# Fitting an antibody to a Death-on-curing family protein

A tryptophan on a helix, surrounded by isoleucine and leucine side chains and bordered by an arginine and a lysine, is the landmark of this site. It belongs to the target, a Death-on-curing family protein from Paucilactobacillus. The binder is an antibody Fv.

Target sequence: MNNIIYLTADIVIAINHQIVEINGVPKQKASIKDSKALESLIALPKQTSFGQELYPSMSAKAAIIFIKIIKKHVFADANKRTAVISLLWFLRKNNYNLNVNQKQLADYTLLIAKTDDNQLNYNNIIRWIDERISKTV

Starting design: VH: EVQLVESGGGLVQPGGSLKLSCAASGFTFSIDDAHWVRQASGKGLEWVGRIKDKTDGYATAYAASMRGRLTISRDDSKNTAFLQMNSLKSDDTAMYYCVIQFFIGPSQWGQGTLVTVSS VL: DIVMTQSPLSLSVTPGEPASISCRSSQSVLDSDGFTQLEWYLQKPGQSPQPLIYLVSDRYSGVPDRFSGSGSGTDFTLKIIRVEAEDAGTYYCMQGLQDPLTFGQGTRLEIK

Modelled complex:
Amino acid sequence: MNNIIYLTADIVIAINHQIVEINGVPKQKASIKDSKALESLIALPKQTSFGQELYPSMSAKAAIIFIKIIKKHVFADANKRTAVISLLWFLRKNNYNLNVNQKQLADYTLLIAKTDDNQLNYNNIIRWIDERISKTV
Amino acid sequence: EVQLVESGGGLVQPGGSLKLSCAASGFTFSIDDAHWVRQASGKGLEWVGRIKDKTDGYATAYAASMRGRLTISRDDSKNTAFLQMNSLKSDDTAMYYCVIQFFIGPSQWGQGTLVTVSS
Amino acid sequence: DIVMTQSPLSLSVTPGEPASISCRSSQSVLDSDGFTQLEWYLQKPGQSPQPLIYLVSDRYSGVPDRFSGSGSGTDFTLKIIRVEAEDAGTYYCMQGLQDPLTFGQGTRLEIK
Repeated sequence: MNNIIYLTADIVIAINHQIVEINGVPKQKASIKDSKALESLIALPKQTSFGQELYPSMSAKAAIIFIKIIKKHVFADANKRTAVISLLWFLRKNNYNLNVNQKQLADYTLLIAKTDDNQLNYNNIIRWIDERISKTV
Repeated sequence: EVQLVESGGGLVQPGGSLKLSCAASGFTFSIDDAHWVRQASGKGLEWVGRIKDKTDGYATAYAASMRGRLTISRDDSKNTAFLQMNSLKSDDTAMYYCVIQFFIGPSQWGQGTLVTVSS
Repeated sequence: DIVMTQSPLSLSVTPGEPASISCRSSQSVLDSDGFTQLEWYLQKPGQSPQPLIYLVSDRYSGVPDRFSGSGSGTDFTLKIIRVEAEDAGTYYCMQGLQDPLTFGQGTRLEIK
């Protein structure tokens, strides 16, 4: 296994807290609605079945975290922005660039958020990320 | 309330040492880089150095003019960064600011702490 | 080092009139995620720099919407639509892309 730097619950909480408390709108609060869901989704990139990773590629690991932060609503506020920043953090810490502009990423995030869970095509999202990442070193 | 507060400044003689602190309240910076920036009276802003977060191994970097005289450290459990300055010279007299550079987001600045190096 | 160059270095404006400050970087400050690491600050006499704009155009919390940032590549602009007396001070641009963080020389804004 490569030496991958993974998101932890504490890191995602810190990201959400910074978004809401530093540059949030009035009435938004940095609080966790579902801490068990947060711990579960943080574990997903390492999940195995029969000794093999369910999310073996960097783009697959990035996608599963990104989707689940958007859809599980683990925070009171800023779940979409937390998902975006967490995705970028994960990729950057593992020496990957995401070659999109801010608008492209925001629009795609909103598309995922508006799509019913049973209509999400995980493989398409993984491919969307895979086509747009490149290794820096 | 979000605050970033520097302390430990004061009057020190040439050749002396001083340790500055930068403490955050109302937010945490354990996942972010901490920088020190200084400004001599009537002058512009000058980067002094930084320390990266734990996932980057707390790697430090220093301005070339200050290398060998500074140590930047942090204690994430206290939400605090430090600047140890040694062999101080009169041209080190300045206001010293702590700057937290968020991964993505607005940088946070403290109010500054004054260091005066004078006989 | 990335050199940040501001113009003008001094500006005198009548209250209610617009002001525009230019900042040029010696090289691109676009990061690997497509974000341009360019910030603007206002420093009033005797005070610390107060943040105005990050990522070229995003206002810090509490900054009035009369402040706007724009630009691309290596050329950036801070605009104040209608200058108020409280806007007086020295404006700095900063690049946050790489060590050392570097600042423009400052633009002193005076209100007539």

All structures here are predicted, and all binding outcomes are computed from them rather than measured. Numbering runs sequentially along each chain, without an antibody scheme. Each candidate is built on and compared with the current lead, initially the starting design, and its mutations are kept only if it takes the lead.

## The helical face and its basic rim

Candidate 1 combines heavy-chain T28Q with light-chain D33Y. The threonine's backbone hydrogen-bonds to target Gln18, while the aspartate touches target Leu88 and forms a salt bridge with Arg92. Predicted binding is about unchanged. Glutamine keeps the backbone bond, and tyrosine spreads over target Leu88, Arg92, Asn97 and Leu98, bonding to the backbone of Arg92 and Tyr96. These gains may be offset by the loss of salt bridges to Arg92, including that from light-chain Asp31.

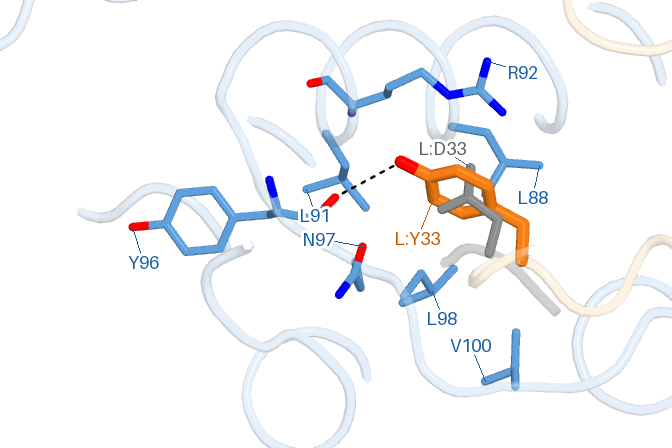
Light-chain D33Y near target Leu88, Arg92, Tyr96 and Asn97, with the old side chain gray, the new one orange and target residues blue. Dashes in these pictures mark polar contacts in a single prediction; a bond that most other predictions lack is treated as absent in the text.

Candidate 2 makes heavy-chain D56E and F103I. The aspartate pairs with target Lys93, and the phenylalanine, in CDR-H3, lies against target Ile85, Leu88, Trp89 and Arg92. The predicted effect is strongly negative. No reliable binding arrangement emerges. Isoleucine may cover this hydrophobic patch less well than a broad ring, although the glutamate could also be responsible.

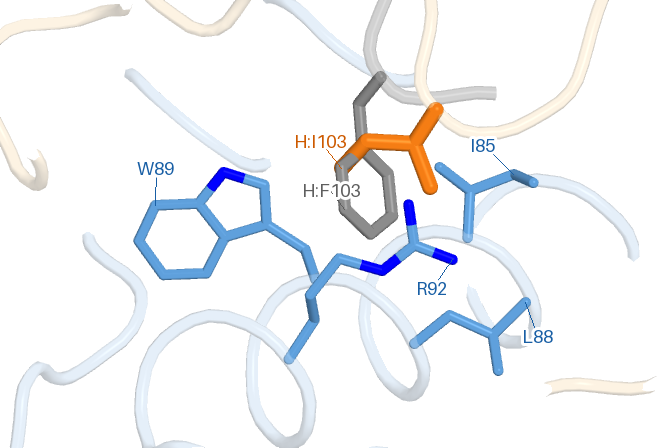
Heavy-chain F103I beside target Ile85, Leu88, Trp89 and Arg92.

Candidate 3 brings together heavy-chain I31R and light-chain D33E and F35K. On the target, the isoleucine contacts Ile11, Ala14, Ile15 and Gln18, the aspartate Leu88 and Arg92, and the phenylalanine Leu88 and Gln102. The set is predicted to impair binding severely, leaving the antibody's placement uncertain. Putting charges against largely nonpolar surfaces is a plausible cause.

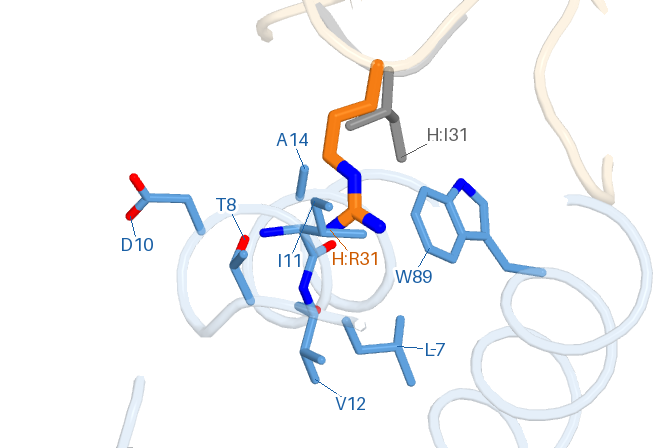
Heavy-chain I31R, overlaid on the current lead's pose, near target Ile11, Ala14 and Trp89.

Candidate 4 pairs heavy-chain D56E with F102N, altering the partner of target Lys93 and a ring that rests on target Gln18 and Ile22. Its predicted effect is sharply negative. The complex cannot be modelled with confidence. D56E is shared with candidate 2, which casts suspicion on the longer acid, but both candidates also lose a CDR-H3 ring.

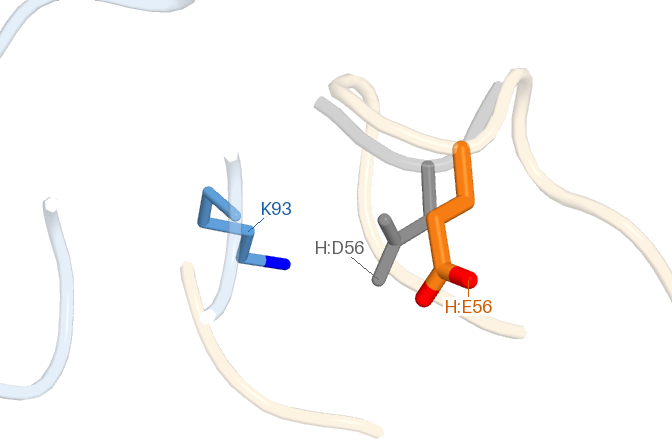
Heavy-chain D56E, overlaid on the current lead's pose, with target Lys93.

Candidate 5 carries heavy-chain T55I and light-chain F35R. The threonine touches target Ile5 and Trp89 and hydrogen-bonds to Lys93; the phenylalanine meets target Leu88 and Gln102. The predicted effect is neutral. Isoleucine keeps the same neighbours without the hydrogen bond, while arginine only grazes Leu88. Added nonpolar packing may compensate for the losses.

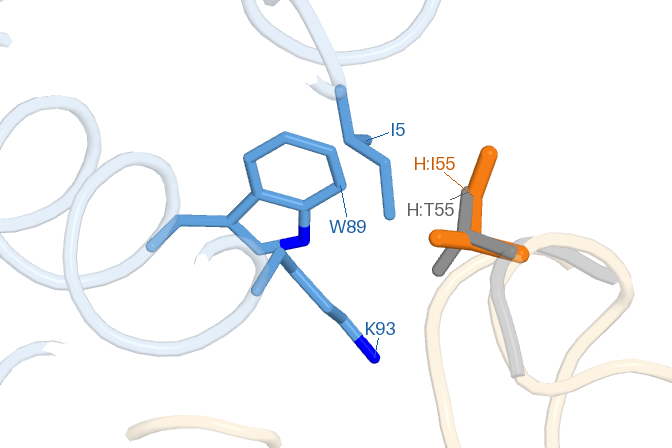
Heavy-chain T55I among target Ile5, Trp89 and Lys93.

In candidate 6, heavy-chain I31A and F103Y change the residues facing the target's Ile11–Gln18 and Ile85–Arg92 stretches, respectively. Together they are predicted to impair binding greatly. There is no dependable structure to inspect. Alanine may leave a gap, or tyrosine may bury a hydroxyl without a partner, and the pair cannot separate these explanations.

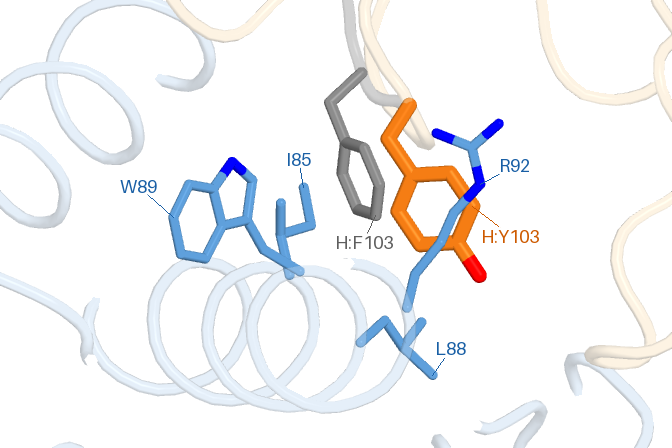
Heavy-chain F103Y with target Ile85, Leu88, Trp89 and Arg92.

## Around target Gln18 and Ile22

Candidate 7 introduces heavy-chain P106Y and light-chain S32H. The proline sits against target Ile22 and Asn23, and the serine hydrogen-bonds to target Asn97. Modelled binding stays about level. Tyrosine retains the proline's partners, and histidine touches Asn97 without the bond. Heavy-chain Ile104 trades target Leu88 for Gln18 and Ile19, while heavy-chain Val2 leaves Ile22, suggesting that the interface adjusts to the larger rings.

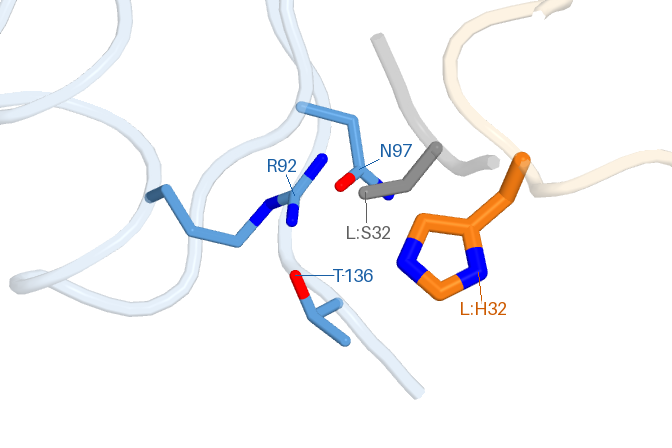
Light-chain S32H near target Arg92, Asn97 and Thr136.

Candidate 8 makes heavy-chain F102Q and Q108V. Both original residues contact target Ile22, and the phenylalanine also meets Gln18. No clear change in binding is predicted. The new glutamine still lies against Gln18, while valine scarcely reaches Ile22. A ring at heavy-chain position 102 thus seems dispensable in this setting.

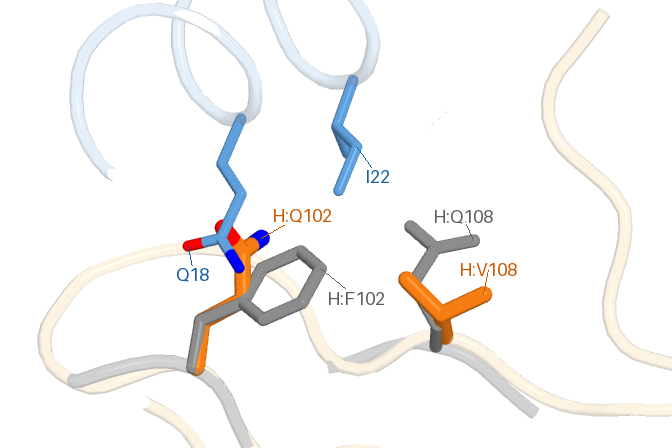
Heavy-chain F102Q and Q108V beside target Gln18 and Ile22.

Candidate 9 joins heavy-chain D32G, at a residue hydrogen-bonded to target Gln18, with light-chain F35Y, at the ring touching target Leu88 and Gln102. The predicted effect is negligible. Tyrosine preserves the ring's contacts. Glycine makes no lasting contact, heavy-chain Thr28 and Ile31 lose Gln18, and heavy-chain Phe102 loses target Ile22. Either these interactions matter little or tyrosine makes up for them.

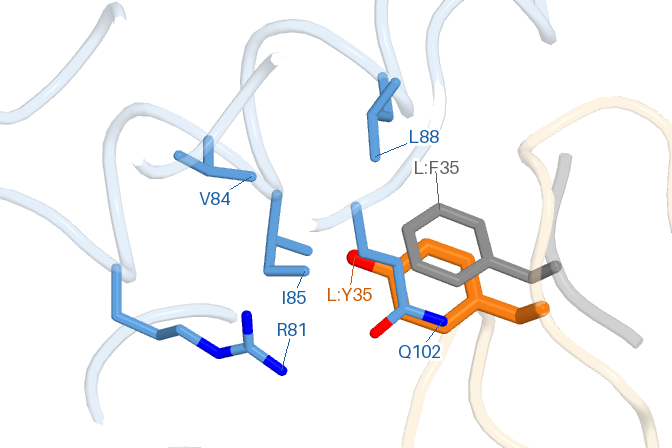
Light-chain F35Y near target Val84, Ile85, Leu88 and Gln102.

## CDR-L1 and the surface around target Leu88

Candidate 10 combines light-chain D33N and F35Y. Both old residues touch target Leu88; the aspartate also pairs with target Arg92, and the ring reaches Gln102. This combination is predicted to improve binding and becomes the current lead. Asparagine keeps Leu88 but gives up the salt bridge, tyrosine keeps the ring's partners, and heavy-chain Ile31 loses target Gln18. These contacts do not explain the gain.

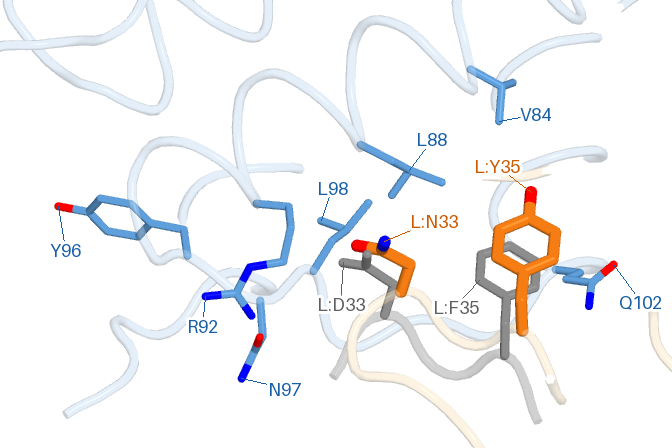
Light-chain D33N and F35Y with target Leu88, Arg92, Leu98 and Gln102.

Candidate 11 adds heavy-chain F27N and light-chain G34L. The phenylalanine leans on target Ile22, while the glycine just brushes target Val100 and Gln102. The predicted effect is markedly negative, and no trustworthy pose results. Lost hydrophobic contact could be the cause, as could crowding or backbone strain where leucine replaces glycine.

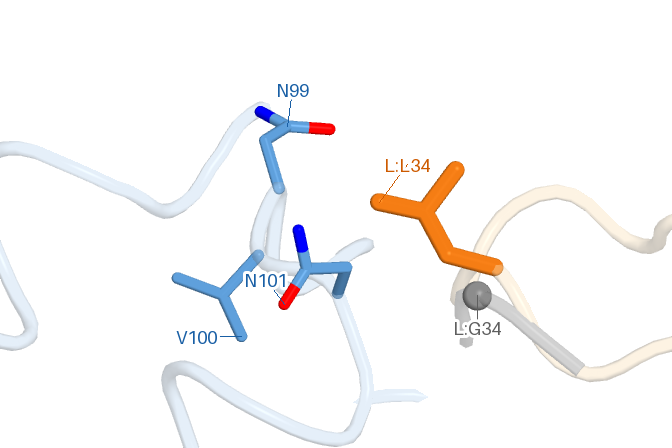
Light-chain G34L beside target Asn99, Val100 and Asn101.

Candidate 12 has heavy-chain G26Y and light-chain Y35M. The glycine skims target His17, and the tyrosine contacts target Leu88 and Gln102. A large impairment of binding is predicted. Heavy-chain Tyr26 now occupies target Ile22, while heavy-chain Phe27 moves to target Ala14 and His17. Heavy-chain Phe102 also loses Ile22, heavy-chain Thr28 loses its bond to target Gln18, and methionine misses Leu88. Either the rearrangement or the missing light-chain ring could account for the decline.

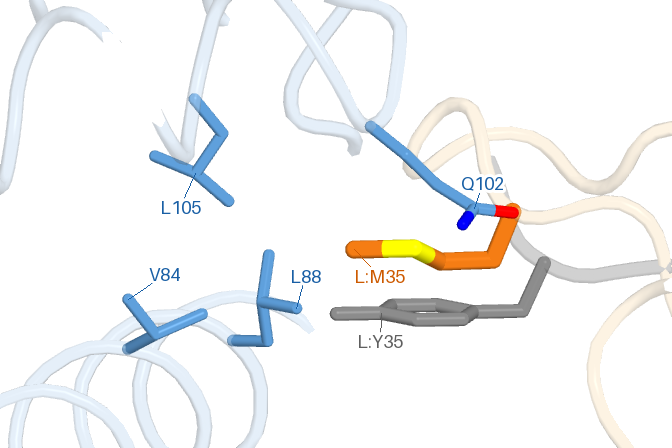
Light-chain Y35M near target Val84, Leu88, Gln102 and Leu105.

Candidate 13 makes heavy-chain D33W with light-chain N33T and V56A. Of the old residues, only the asparagine has a consistent target partner, Leu88. The predicted effect is positive, and all three mutations pass into the current lead. Threonine contacts target Leu88 and Arg92, tryptophan lightly touches target Lys93, and alanine makes no regular contact. Packing along the arginine may help, but no mutation can be credited alone.

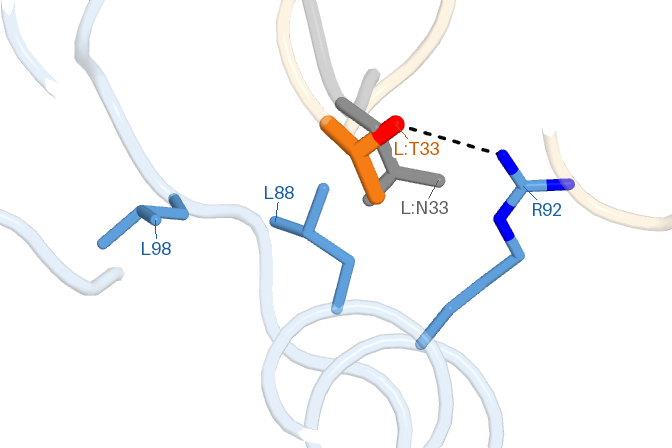
Light-chain N33T with target Leu88, Arg92 and Leu98.

Candidate 14 pairs heavy-chain D32N with light-chain S32G. The aspartate hydrogen-bonds to target Gln18, and the serine rests against target Asn97. Expected binding is much the same. Asparagine preserves the bond, so it apparently needs no charge, and glycine forms a backbone-to-backbone hydrogen bond with target Leu98. Heavy-chain Thr28 and Phe102 gain target Ala14 and Ile85, respectively, without evident net benefit.

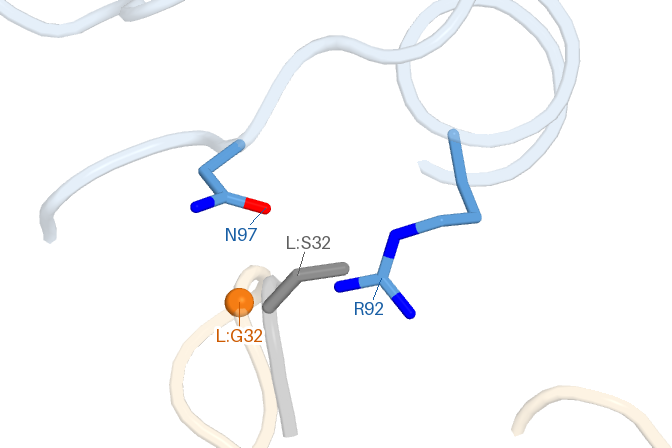
Light-chain S32G near target Arg92 and Asn97.

## CDR-H3 and its surroundings

Candidate 15 introduces heavy-chain Q101R and light-chain L97V, at positions without persistent target contact. The pair is predicted to improve binding, making this the current lead. Neither new residue engages the target steadily. However, heavy-chain Phe102 gains target Ile85 and Trp89, and heavy-chain Asp56 adds packing against target Lys93. Meanwhile, heavy-chain Asp32 and light-chain Tyr54 lose their hydrogen bonds to the target, and heavy-chain Ile104 leaves target Leu88. The benefit is probably indirect, perhaps through a reseating of CDR-H3.

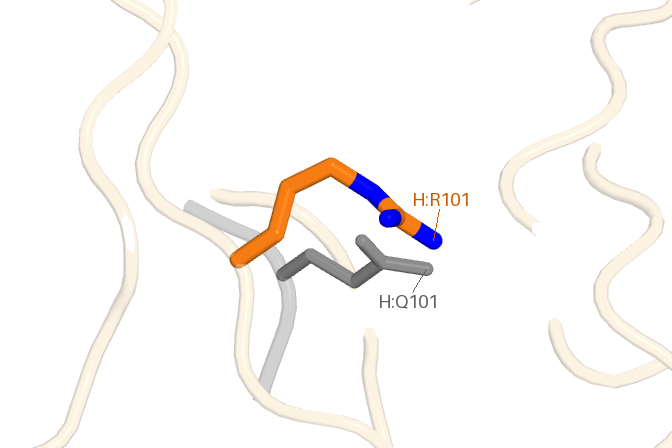
Heavy-chain Q101R, with no target residue near enough to be drawn.

Candidate 16 makes heavy-chain T55A and F102L. The threonine touches target Ile5 and Trp89 and bonds to Lys93, while the ring now spans target Gln18, Ile85 and Trp89. Here the predicted effect is strongly negative. The antibody shifts, alanine reaches only Lys93, and leucine hardly meets Gln18 and Ile85. Heavy-chain Gly105 loses its backbone bond to target Asn23, and light-chain Thr33 leaves target Arg92. Both smaller side chains give up Trp89, which plausibly contributes.

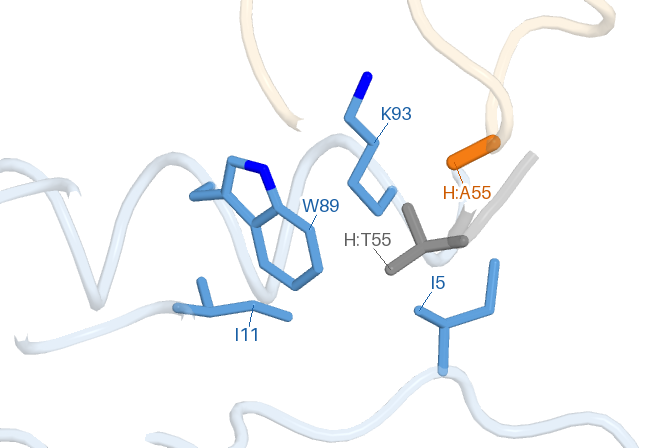
Heavy-chain T55A among target Ile5, Ile11, Trp89 and Lys93.

Candidate 17 combines heavy-chain I104Y with light-chain T33N and Y35F. The isoleucine contacts target Gln18 and Ile85 and bonds through its backbone to Asn23. The threonine touches target Arg92, and the tyrosine target Leu88 and Gln102. These mutations are predicted to impair binding. Heavy-chain Tyr104 lies on Leu88 instead, the CDR-H3 backbone bonds to Asn23 disappear, and heavy-chain Pro106 loses target Ile22. Phenylalanine keeps the ring's contacts, while asparagine moves to target Asn97 and Leu98, bonding to the latter's backbone. Disturbance of CDR-H3 is a likely, though unisolated, cause.

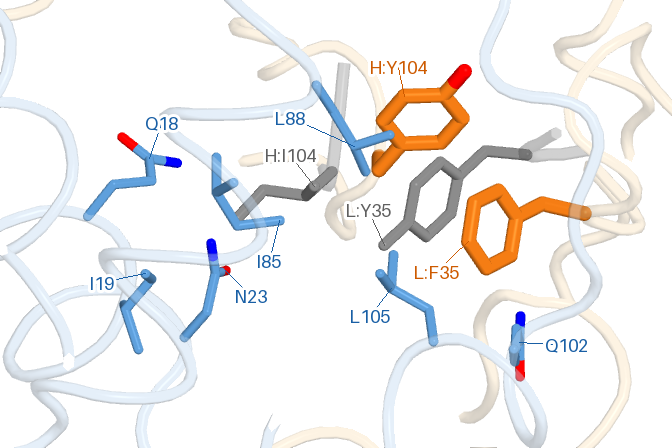
Heavy-chain I104Y and light-chain Y35F with target Gln18, Asn23, Ile85, Leu88 and Gln102.

## The interface as a whole

Candidate 15 is the best design overall, with a confidently modelled interface and far better predicted binding than the start. It carries heavy-chain D33W and Q101R and light-chain D33T, F35Y, V56A and L97V.

Final design: VH: EVQLVESGGGLVQPGGSLKLSCAASGFTFSIDWAHWVRQASGKGLEWVGRIKDKTDGYATAYAASMRGRLTISRDDSKNTAFLQMNSLKSDDTAMYYCVIRFFIGPSQWGQGTLVTVSS VL: DIVMTQSPLSLSVTPGEPASISCRSSQSVLDSTGYTQLEWYLQKPGQSPQPLIYLASDRYSGVPDRFSGSGSGTDFTLKIIRVEAEDAGTYYCMQGVQDPLTFGQGTRLEIK

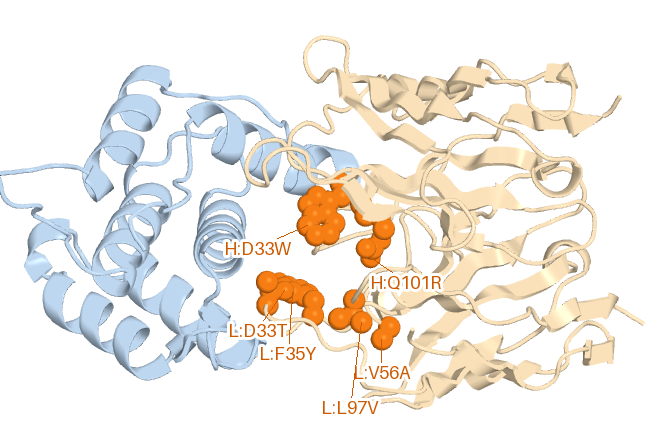
The final complex, with the target pale blue, the binder pale orange and side chains that differ from the start as orange spheres.

The predictions favor hydrophobic cover for target Ile85, Leu88 and Trp89, supplied by heavy-chain Phe102, Phe103 and Ile104, with the CDR-H3 backbone hydrogen-bonded to target Gln18 and Asn23. Nonpolar heavy-chain side chains also suit the neighbouring helix: Ile31 covers target Ile11, Ala14 and Ile15, while Val2, Phe27 and Pro106 surround target Ile22.

At the rim, the favored design meets target Lys93 with heavy-chain Asp53, Thr55 and Asp56. It places a small, neutral, polar residue at light-chain position 33, where a salt bridge to target Arg92 appears unnecessary, and a tyrosine at light-chain position 35 against target Leu88 and Gln102. Positions without direct contact also deserve attention, as heavy-chain Arg101 and light-chain Val97 jointly suggest.

The cautions all come from combined mutations. The predictions disfavor combinations that replace heavy-chain Ile31, Asp56, Phe103 or Ile104, lose the ring of heavy-chain Phe27, put bulk in place of heavy-chain Gly26 or light-chain Gly34, or shrink the side chains covering target Trp89.